Student: The target is a PaaI family thioesterase from Alphaproteobacteria.

Target sequence: MNNSSQSAPPKIDVGKFLPIAIRENLGGAALSVDGDVAMLRYMPGEHLLNPVGIVFGGHIAGMIDDAAALITWFAGGKRPFATAQLSVNFLRAVKPGEALIAAAQLVGAGNRQAFVEVKLTREADGKPVATGSLVQTFTGDIRGDRTGEA

Starting binder: GLTEEEILEALFEDAYELAEDLFDEYGDKMSDQSLVNEGSFLLAFLADEYGVPFTLELYRESTKKFREIIAEKRQ

Structure prediction before any mutation:
Amino acid sequence: MNNSSQSAPPKIDVGKFLPIAIRENLGGAALSVDGDVAMLRYMPGEHLLNPVGIVFGGHIAGMIDDAAALITWFAGGKRPFATAQLSVNFLRAVKPGEALIAAAQLVGAGNRQAFVEVKLTREADGKPVATGSLVQTFTGDIRGDRTGEA
Amino acid sequence: GLTEEEILEALFEDAYELAEDLFDEYGDKMSDQSLVNEGSFLLAFLADEYGVPFTLELYRESTKKFREIIAEKRQ
């Protein structure tokens, strides 16, 4: 009899899932993870605007990097990693209050690297706002602990 | 082993306990929407621990309850 599967599931330590300032700052929520695709939603606030009242491109790139981190963690083997390259095409300006949907797809992963594509669209009309291509390098955990790298 | 229904019950119980813990730790430092958003990431990890797919339906059901828990604690 396999009684080891009957033990209570481990509780998630809230301290290990401390809010990441960039994630909170970007207004992001996880919606789903299915196979090699994660879906996320971002609601940018006014604090993300450039002087002409549109969301600063660096924050759009941050959303793309954040979305990629989610799918790489789940579909890339739950190994620590760091972004090595991020390329972004900015297609449409984003105003505050325009919710964005990120579809982040793990295109491939090997022992040392993951490759991710992200499409960011406006929720209201489905029009593309930006695309991203990423290379991420898997890192080791010298102490055997997860360090929260992404 | 546990039935699918029993696994889902355990998942929801843990998710709502984590929401209460998150509010107790960060409620005076984060908006309600930020707490719900962070809860969605915790839910993704918790669902994986239980072997439950993290779907849009799970997100919607849990975040509705997260908002109720937050509203109660803010009173």

Tutor: All structures and binding outcomes here are computational predictions, and none has been measured.

Student: What happens with the binder mutations valine in place of Leu18, serine in place of Asp48 and glutamine in place of Phe54?

Tutor: The variant scores far below the start, with no reliable binding pose. Leu18 only grazes the target, but Asp48 in helix 2 lies against target Phe74 and forms a salt bridge with Lys78. Loop residue Phe54 covers the target's Ala30–Ser32 strand and makes a backbone hydrogen bond to Val33. Losing either side chain could matter.

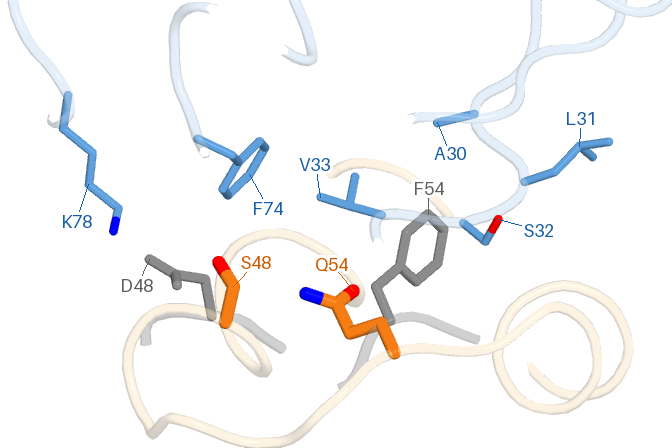
Binder Gln54 and Ser48 near target Ala30–Val33, Phe74 and Lys78, with old side chains gray, new ones orange and target residues blue. Dashes in these pictures mark polar contacts in a single prediction; the text follows the consensus of the predictions, so the two can differ.

Student: And isoleucine in place of Met30, tryptophan in place of Ser40 and histidine in place of Phe54?

Tutor: The predicted effect is strongly negative, and no convincing complex forms. Originally, binder Met30 touches target Glu24, and Ser40 hydrogen-bonds to the backbone of target Ala30. Tryptophan may be too bulky for such a close approach.

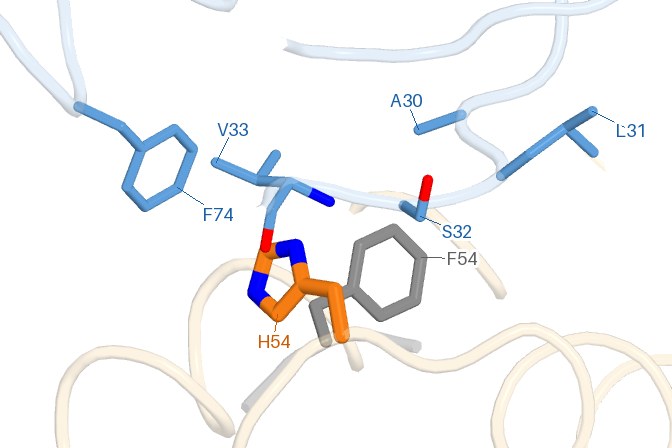
Binder His54 beside target Ala30–Val33.

Student: What about phenylalanine in place of both Leu2 and Glu38, with leucine in place of Asp48?

Tutor: That is far inferior by the score, with an uncertain pose. Binder Leu2 hardly reaches the target, but the other mutations remove the charges that pair with target Arg23 and Lys78, a possible cost.

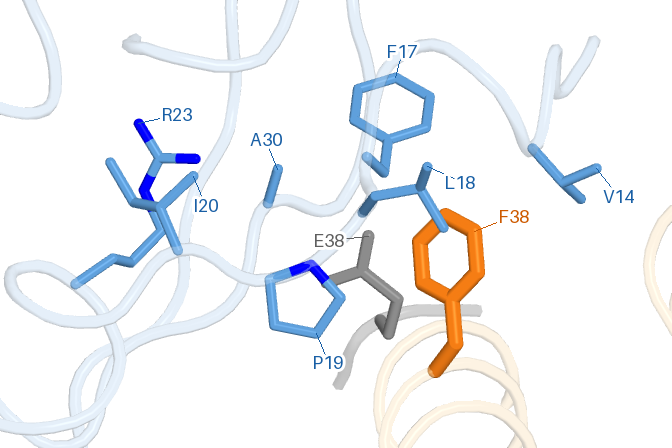
Binder Phe38 near target Phe17, Ile20 and Arg23.

Student: Isoleucine in place of Phe41 and lysine in place of Phe45?

Tutor: Predicted affinity falls sharply, and the binder has no dependable placement. Both rings project from helix 2: Phe41 sits among target Arg23, Gly28–Ala30, Leu40 and Leu70, while Phe45 meets target Phe17, Trp73 and Phe74. Shrinking one and putting a charge into the other's aromatic surroundings probably weakens the hydrophobic center.

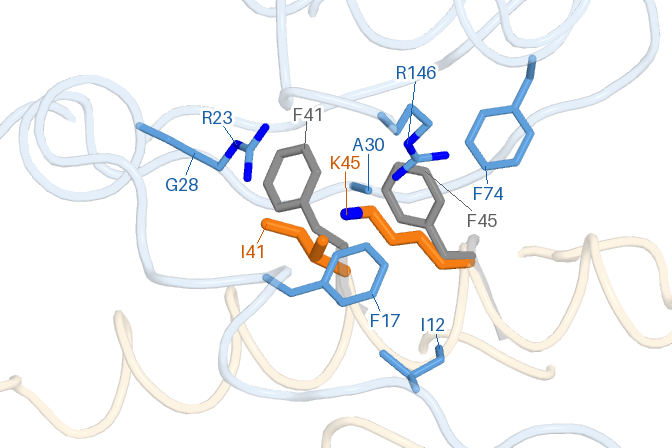
Binder Ile41 and Lys45 near target Phe17, Arg23, Ala30 and Phe74.

Student: How about alanine in place of Leu18 and glutamine in place of Glu38?

Tutor: This scores above the start and becomes the best design so far. Binder Ala18, in helix 1, gives up a marginal contact with target Val14. Gln38 trades the salt bridge to target Arg23 for packing against Ile20, and binder Phe45 gains target Ile12. A neutral side chain may suit that partly hydrophobic spot, though neither mutation is isolated.

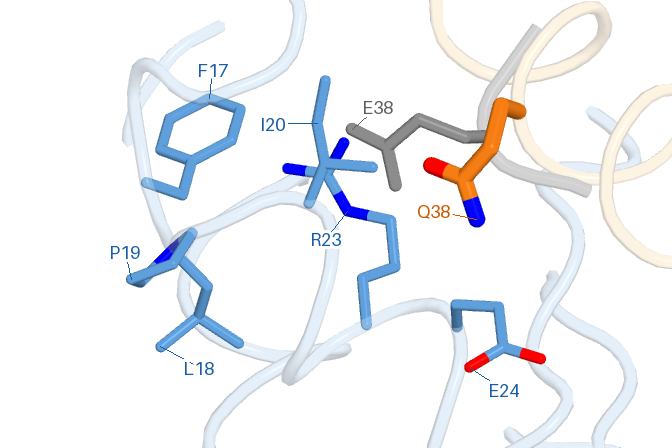
Binder Gln38 near target Ile20, Arg23 and Glu24.

Student: Building on that, what about alanine in place of Asp14 and tyrosine in place of Phe54?

Tutor: The pair is predicted to be very damaging, leaving no trustworthy pose. Binder Asp14 rests on target Pro9, which alanine may not reach, while tyrosine keeps the ring at 54. These contacts don't explain so large a drop.

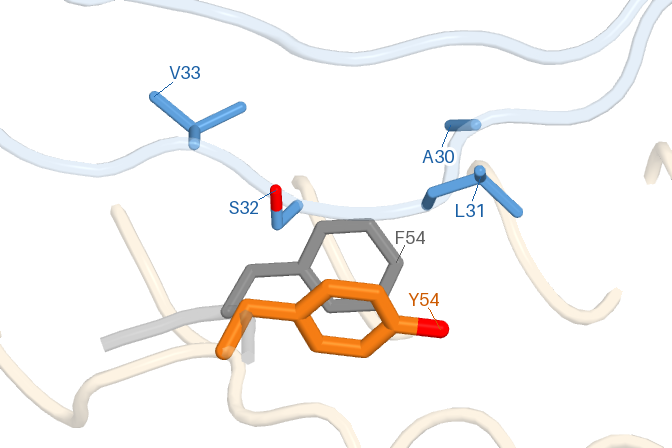
Binder Tyr54 beside target Ala30–Val33.

Student: Valine in place of Gln38 and tryptophan in place of Phe54?

Tutor: It scores far below the best design so far, without a credible pose. Short, branched valine may miss target Ile20, and tryptophan may fit poorly against the target's strand.

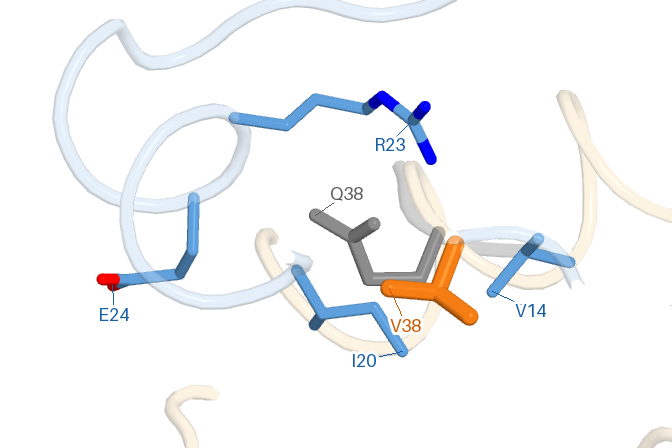
Binder Val38 near target Ile20, Arg23 and Glu24.

Student: What if alanine in place of Asp14 comes with glutamate in place of Gln38?

Tutor: Predicted affinity falls steeply. Ala14 loses target Pro9, and Glu38 only brushes target Ile20 and Arg23. Binder Leu42 shifts from target Val14 to Phe17, Glu49 leaves target Ile12, and Asp21 loses its salt bridge to target Lys11. The hold on the target's N-terminal loop seems to loosen.

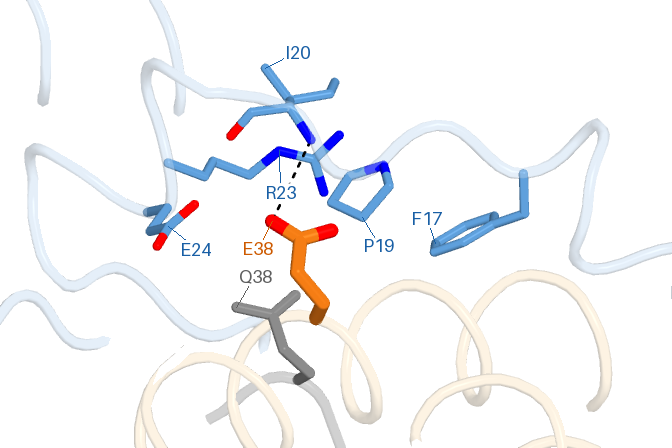
Binder Glu38 near target Phe17, Ile20 and Arg23.

Student: Asparagine in place of Gln38, with tyrosine in place of Phe54?

Tutor: The predicted effect is negative. Tyr54 keeps the strand contacts and adds a hydrogen bond to target Ala30's backbone, but the shorter Asn38 scarcely reaches target Ile20. Binder Met30 and Ser34 also lose target Glu24, and Phe41 loses target Gly28. Those losses may outweigh the new bond.

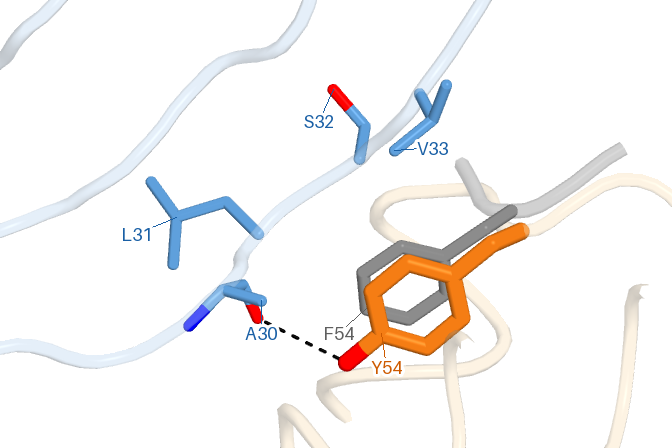
Binder Tyr54 alongside target Ala30, Leu31, Ser32 and Val33.

Student: And tyrosine in place of both Phe41 and Phe54, with leucine in place of Ala44?

Tutor: This is superior by the score and becomes the best design so far. Where Ala44 made only glancing contact, Leu44 reaches target Val33, Leu70 and Phe74, apparently filling a hydrophobic gap. Tyr54 again bonds to target Ala30, and Tyr41 keeps the old ring's contacts except target Leu70. The gain, which belongs to the mutations jointly, comes despite binder Phe45 losing target Trp73 and Asp21 losing target Lys11.

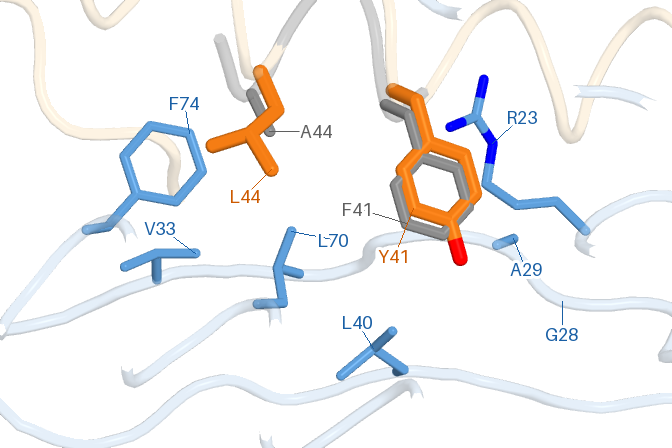
Binder Tyr41 and Leu44 among target Arg23, Val33, Leu40, Leu70 and Phe74.

Student: From there, tryptophan in place of Tyr41, isoleucine in place of Leu42 and asparagine in place of Leu44?

Tutor: It scores much lower, with no reliable pose. Asparagine puts a polar amide where leucine meets hydrophobic side chains, and tryptophan may crowd the target's Gly28–Ala30 stretch. Isoleucine also reshapes a contact with target Ile12 and Val14.

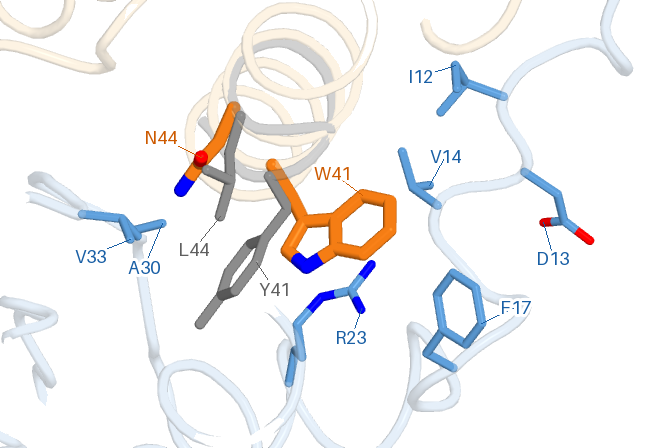
Binder Trp41 and Asn44 near target Phe17, Arg23, Ala30 and Val33.

Student: Glutamate in place of Gln38 and threonine in place of Ser40?

Tutor: Predicted affinity falls a long way. In the best design so far, Gln38 touches target Ile20 and hydrogen-bonds to Arg23; Glu38 touches both and forms a salt bridge. Thr40 keeps the hydrogen bond to target Ala30 but loses the packing, while binder Leu56 gains target Leu31. Threonine's methyl may hinder a close fit, though the contacts hardly explain the size of the fall.

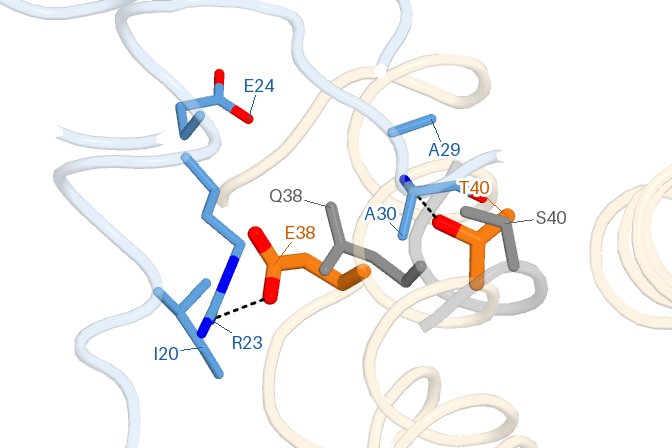
Binder Glu38 and Thr40 near target Ile20, Arg23 and Ala30.

Student: What about glutamate in place of Gln38 with asparagine in place of Thr55?

Tutor: That is predicted to be tolerated, scoring about level, so the best design so far stays. Glu38 keeps target Ile20 without bonding to Arg23, and loop position 55 remains peripheral. Binder Tyr41 gains target Leu70, and Leu56 gains target Leu31. Glutamate can evidently be accommodated, which casts suspicion on Thr40 in the previous variant.

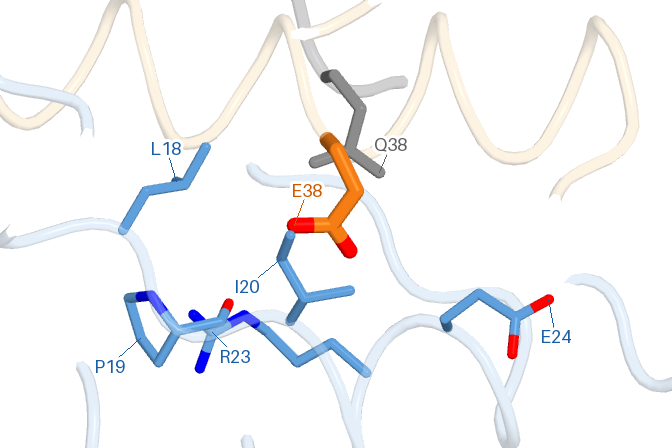
Binder Glu38 beside target Ile20, Arg23 and Glu24.

Student: Isoleucine in place of Ser40 and methionine in place of Phe45?

Tutor: The predicted effect is heavily negative, and the pose is uncertain. Isoleucine has no hydroxyl to offer target Ala30's backbone, and flexible methionine may pack less well than a ring against target Phe17 and Phe74.

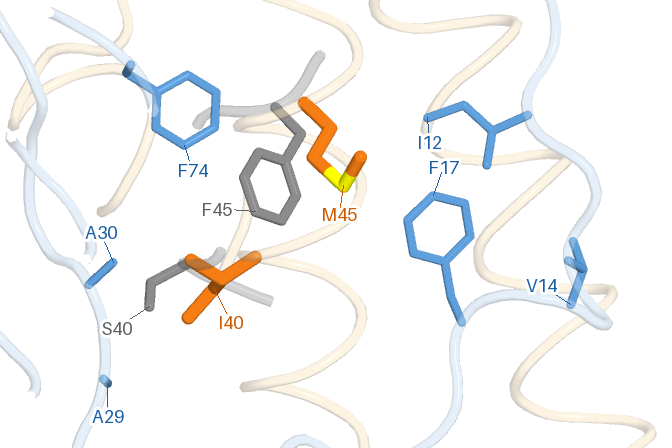
Binder Met45 and Ile40 near target Phe17, Ala30 and Phe74.

Student: Arginine in place of Glu49 and aspartate in place of Tyr54?

Tutor: The variant is far inferior by the score and finds no convincing pose. Arginine reverses the charge of a residue lying against target Ile12. Aspartate replaces the ring covering the target's strand with a short, charged group, probably a poor substitute.

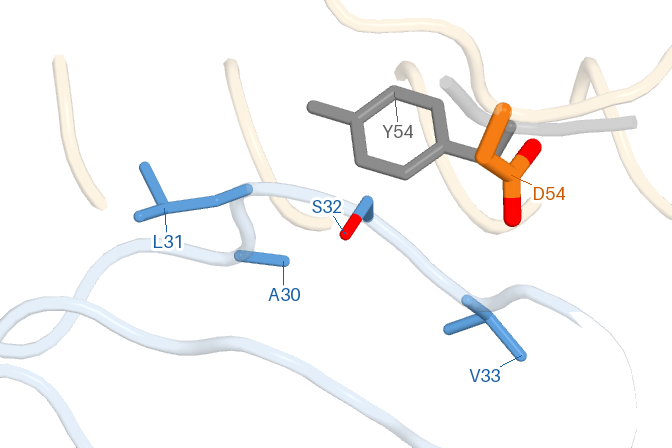
Binder Asp54 beside target Ala30–Val33.

Student: Isoleucine in place of Leu42, and tryptophan in place of both Phe45 and Leu46?

Tutor: These are predicted to be severely damaging, with no dependable complex. The binder's leucines both contact target Ile12, and Phe45 nestles against target Phe17 and Phe74. Neighboring tryptophans may overfill that space.

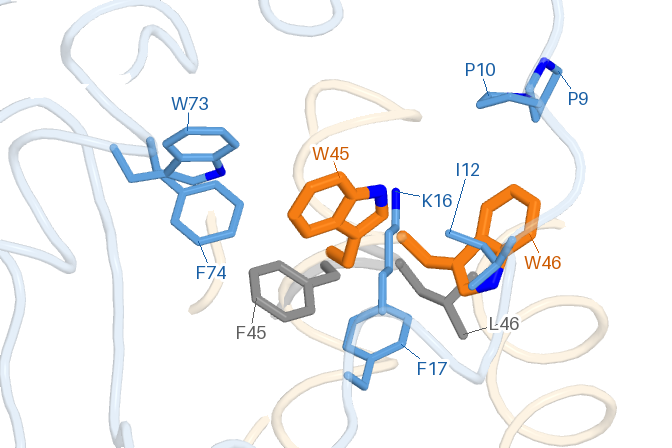
Binder Trp45 and Trp46 near target Ile12, Phe17, Trp73 and Phe74.

Student: Isoleucine in place of Tyr41 and alanine in place of Leu44?

Tutor: This scores below the best design so far. Ile41 retains only target Ala30, and Ala44 no longer reaches target Val33 or Leu70 and just skims Phe74. Binder Phe45 regains target Trp73, but the smaller side chains probably leave the center underfilled.

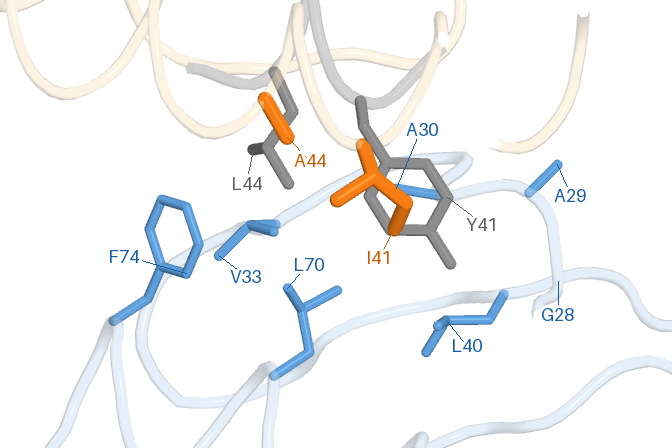
Binder Ile41 and Ala44 near target Ala30, Val33, Leu70 and Phe74.

Student: Tryptophan in place of Leu42, tyrosine in place of Asp48 and methionine in place of Glu49?

Tutor: Predicted affinity falls greatly, with no credible pose. Tryptophan may crowd target Ile12 and Val14, tyrosine cannot keep the salt bridge to target Lys78, and methionine alters another contact with Ile12. Their shares can't be separated.

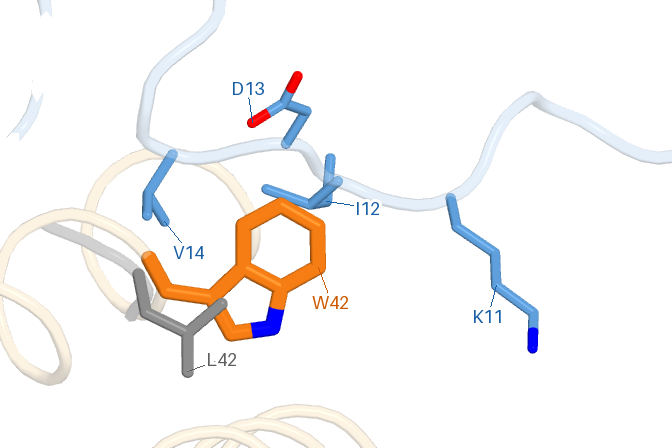
Binder Trp42 beside target Lys11–Val14.

Student: Which design is best overall?

Tutor: The one carrying Ala18, Gln38, Tyr41, Leu44 and Tyr54. It scores far above the start, and its interface is confidently predicted.

Final binder: GLTEEEILEALFEDAYEAAEDLFDEYGDKMSDQSLVNQGSYLLLFLADEYGVPYTLELYRESTKKFREIIAEKRQ

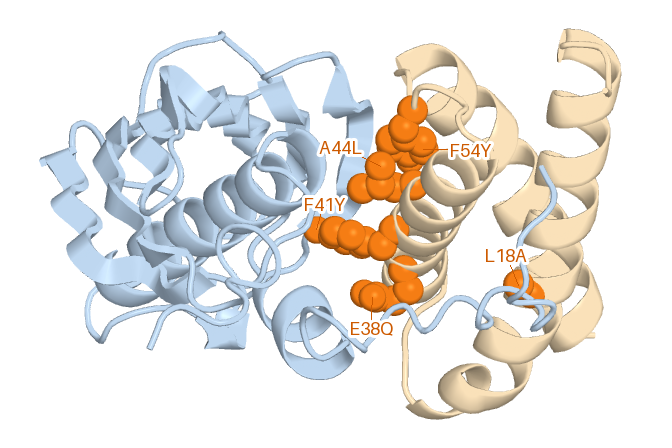
The final complex, with the target pale blue, the binder pale orange and side chains that differ from the start as orange spheres.

Student: So what does this target want from a binder?

Tutor: The predictions favor a closely fitted helix 2, although the mutations always come in groups, so each preference is an inference. Binder positions 41 and 45 suit single aromatic rings, facing target Gly28–Ala30 and the Phe17 and Phe74 patch respectively. Leucine at 44 fills the space by target Val33, Leu70 and Phe74, while leucines at 42 and 46 hold target Ile12.

Along the target's strand, the favored residues are a small serine at 40 and tyrosine or phenylalanine at loop position 54. At the edges, glutamine at 38 reaches target Ile20 and Arg23, with glutamate sometimes tolerated, and aspartate at 48 pairs with target Lys78. Asp14 also seems worth keeping.

The predictions argue against tryptophan at these close contacts, anything larger than serine at 40, shorter side chains at 38, polar replacements at 44 or 45, and giving up the rings at 41, 45 or 54.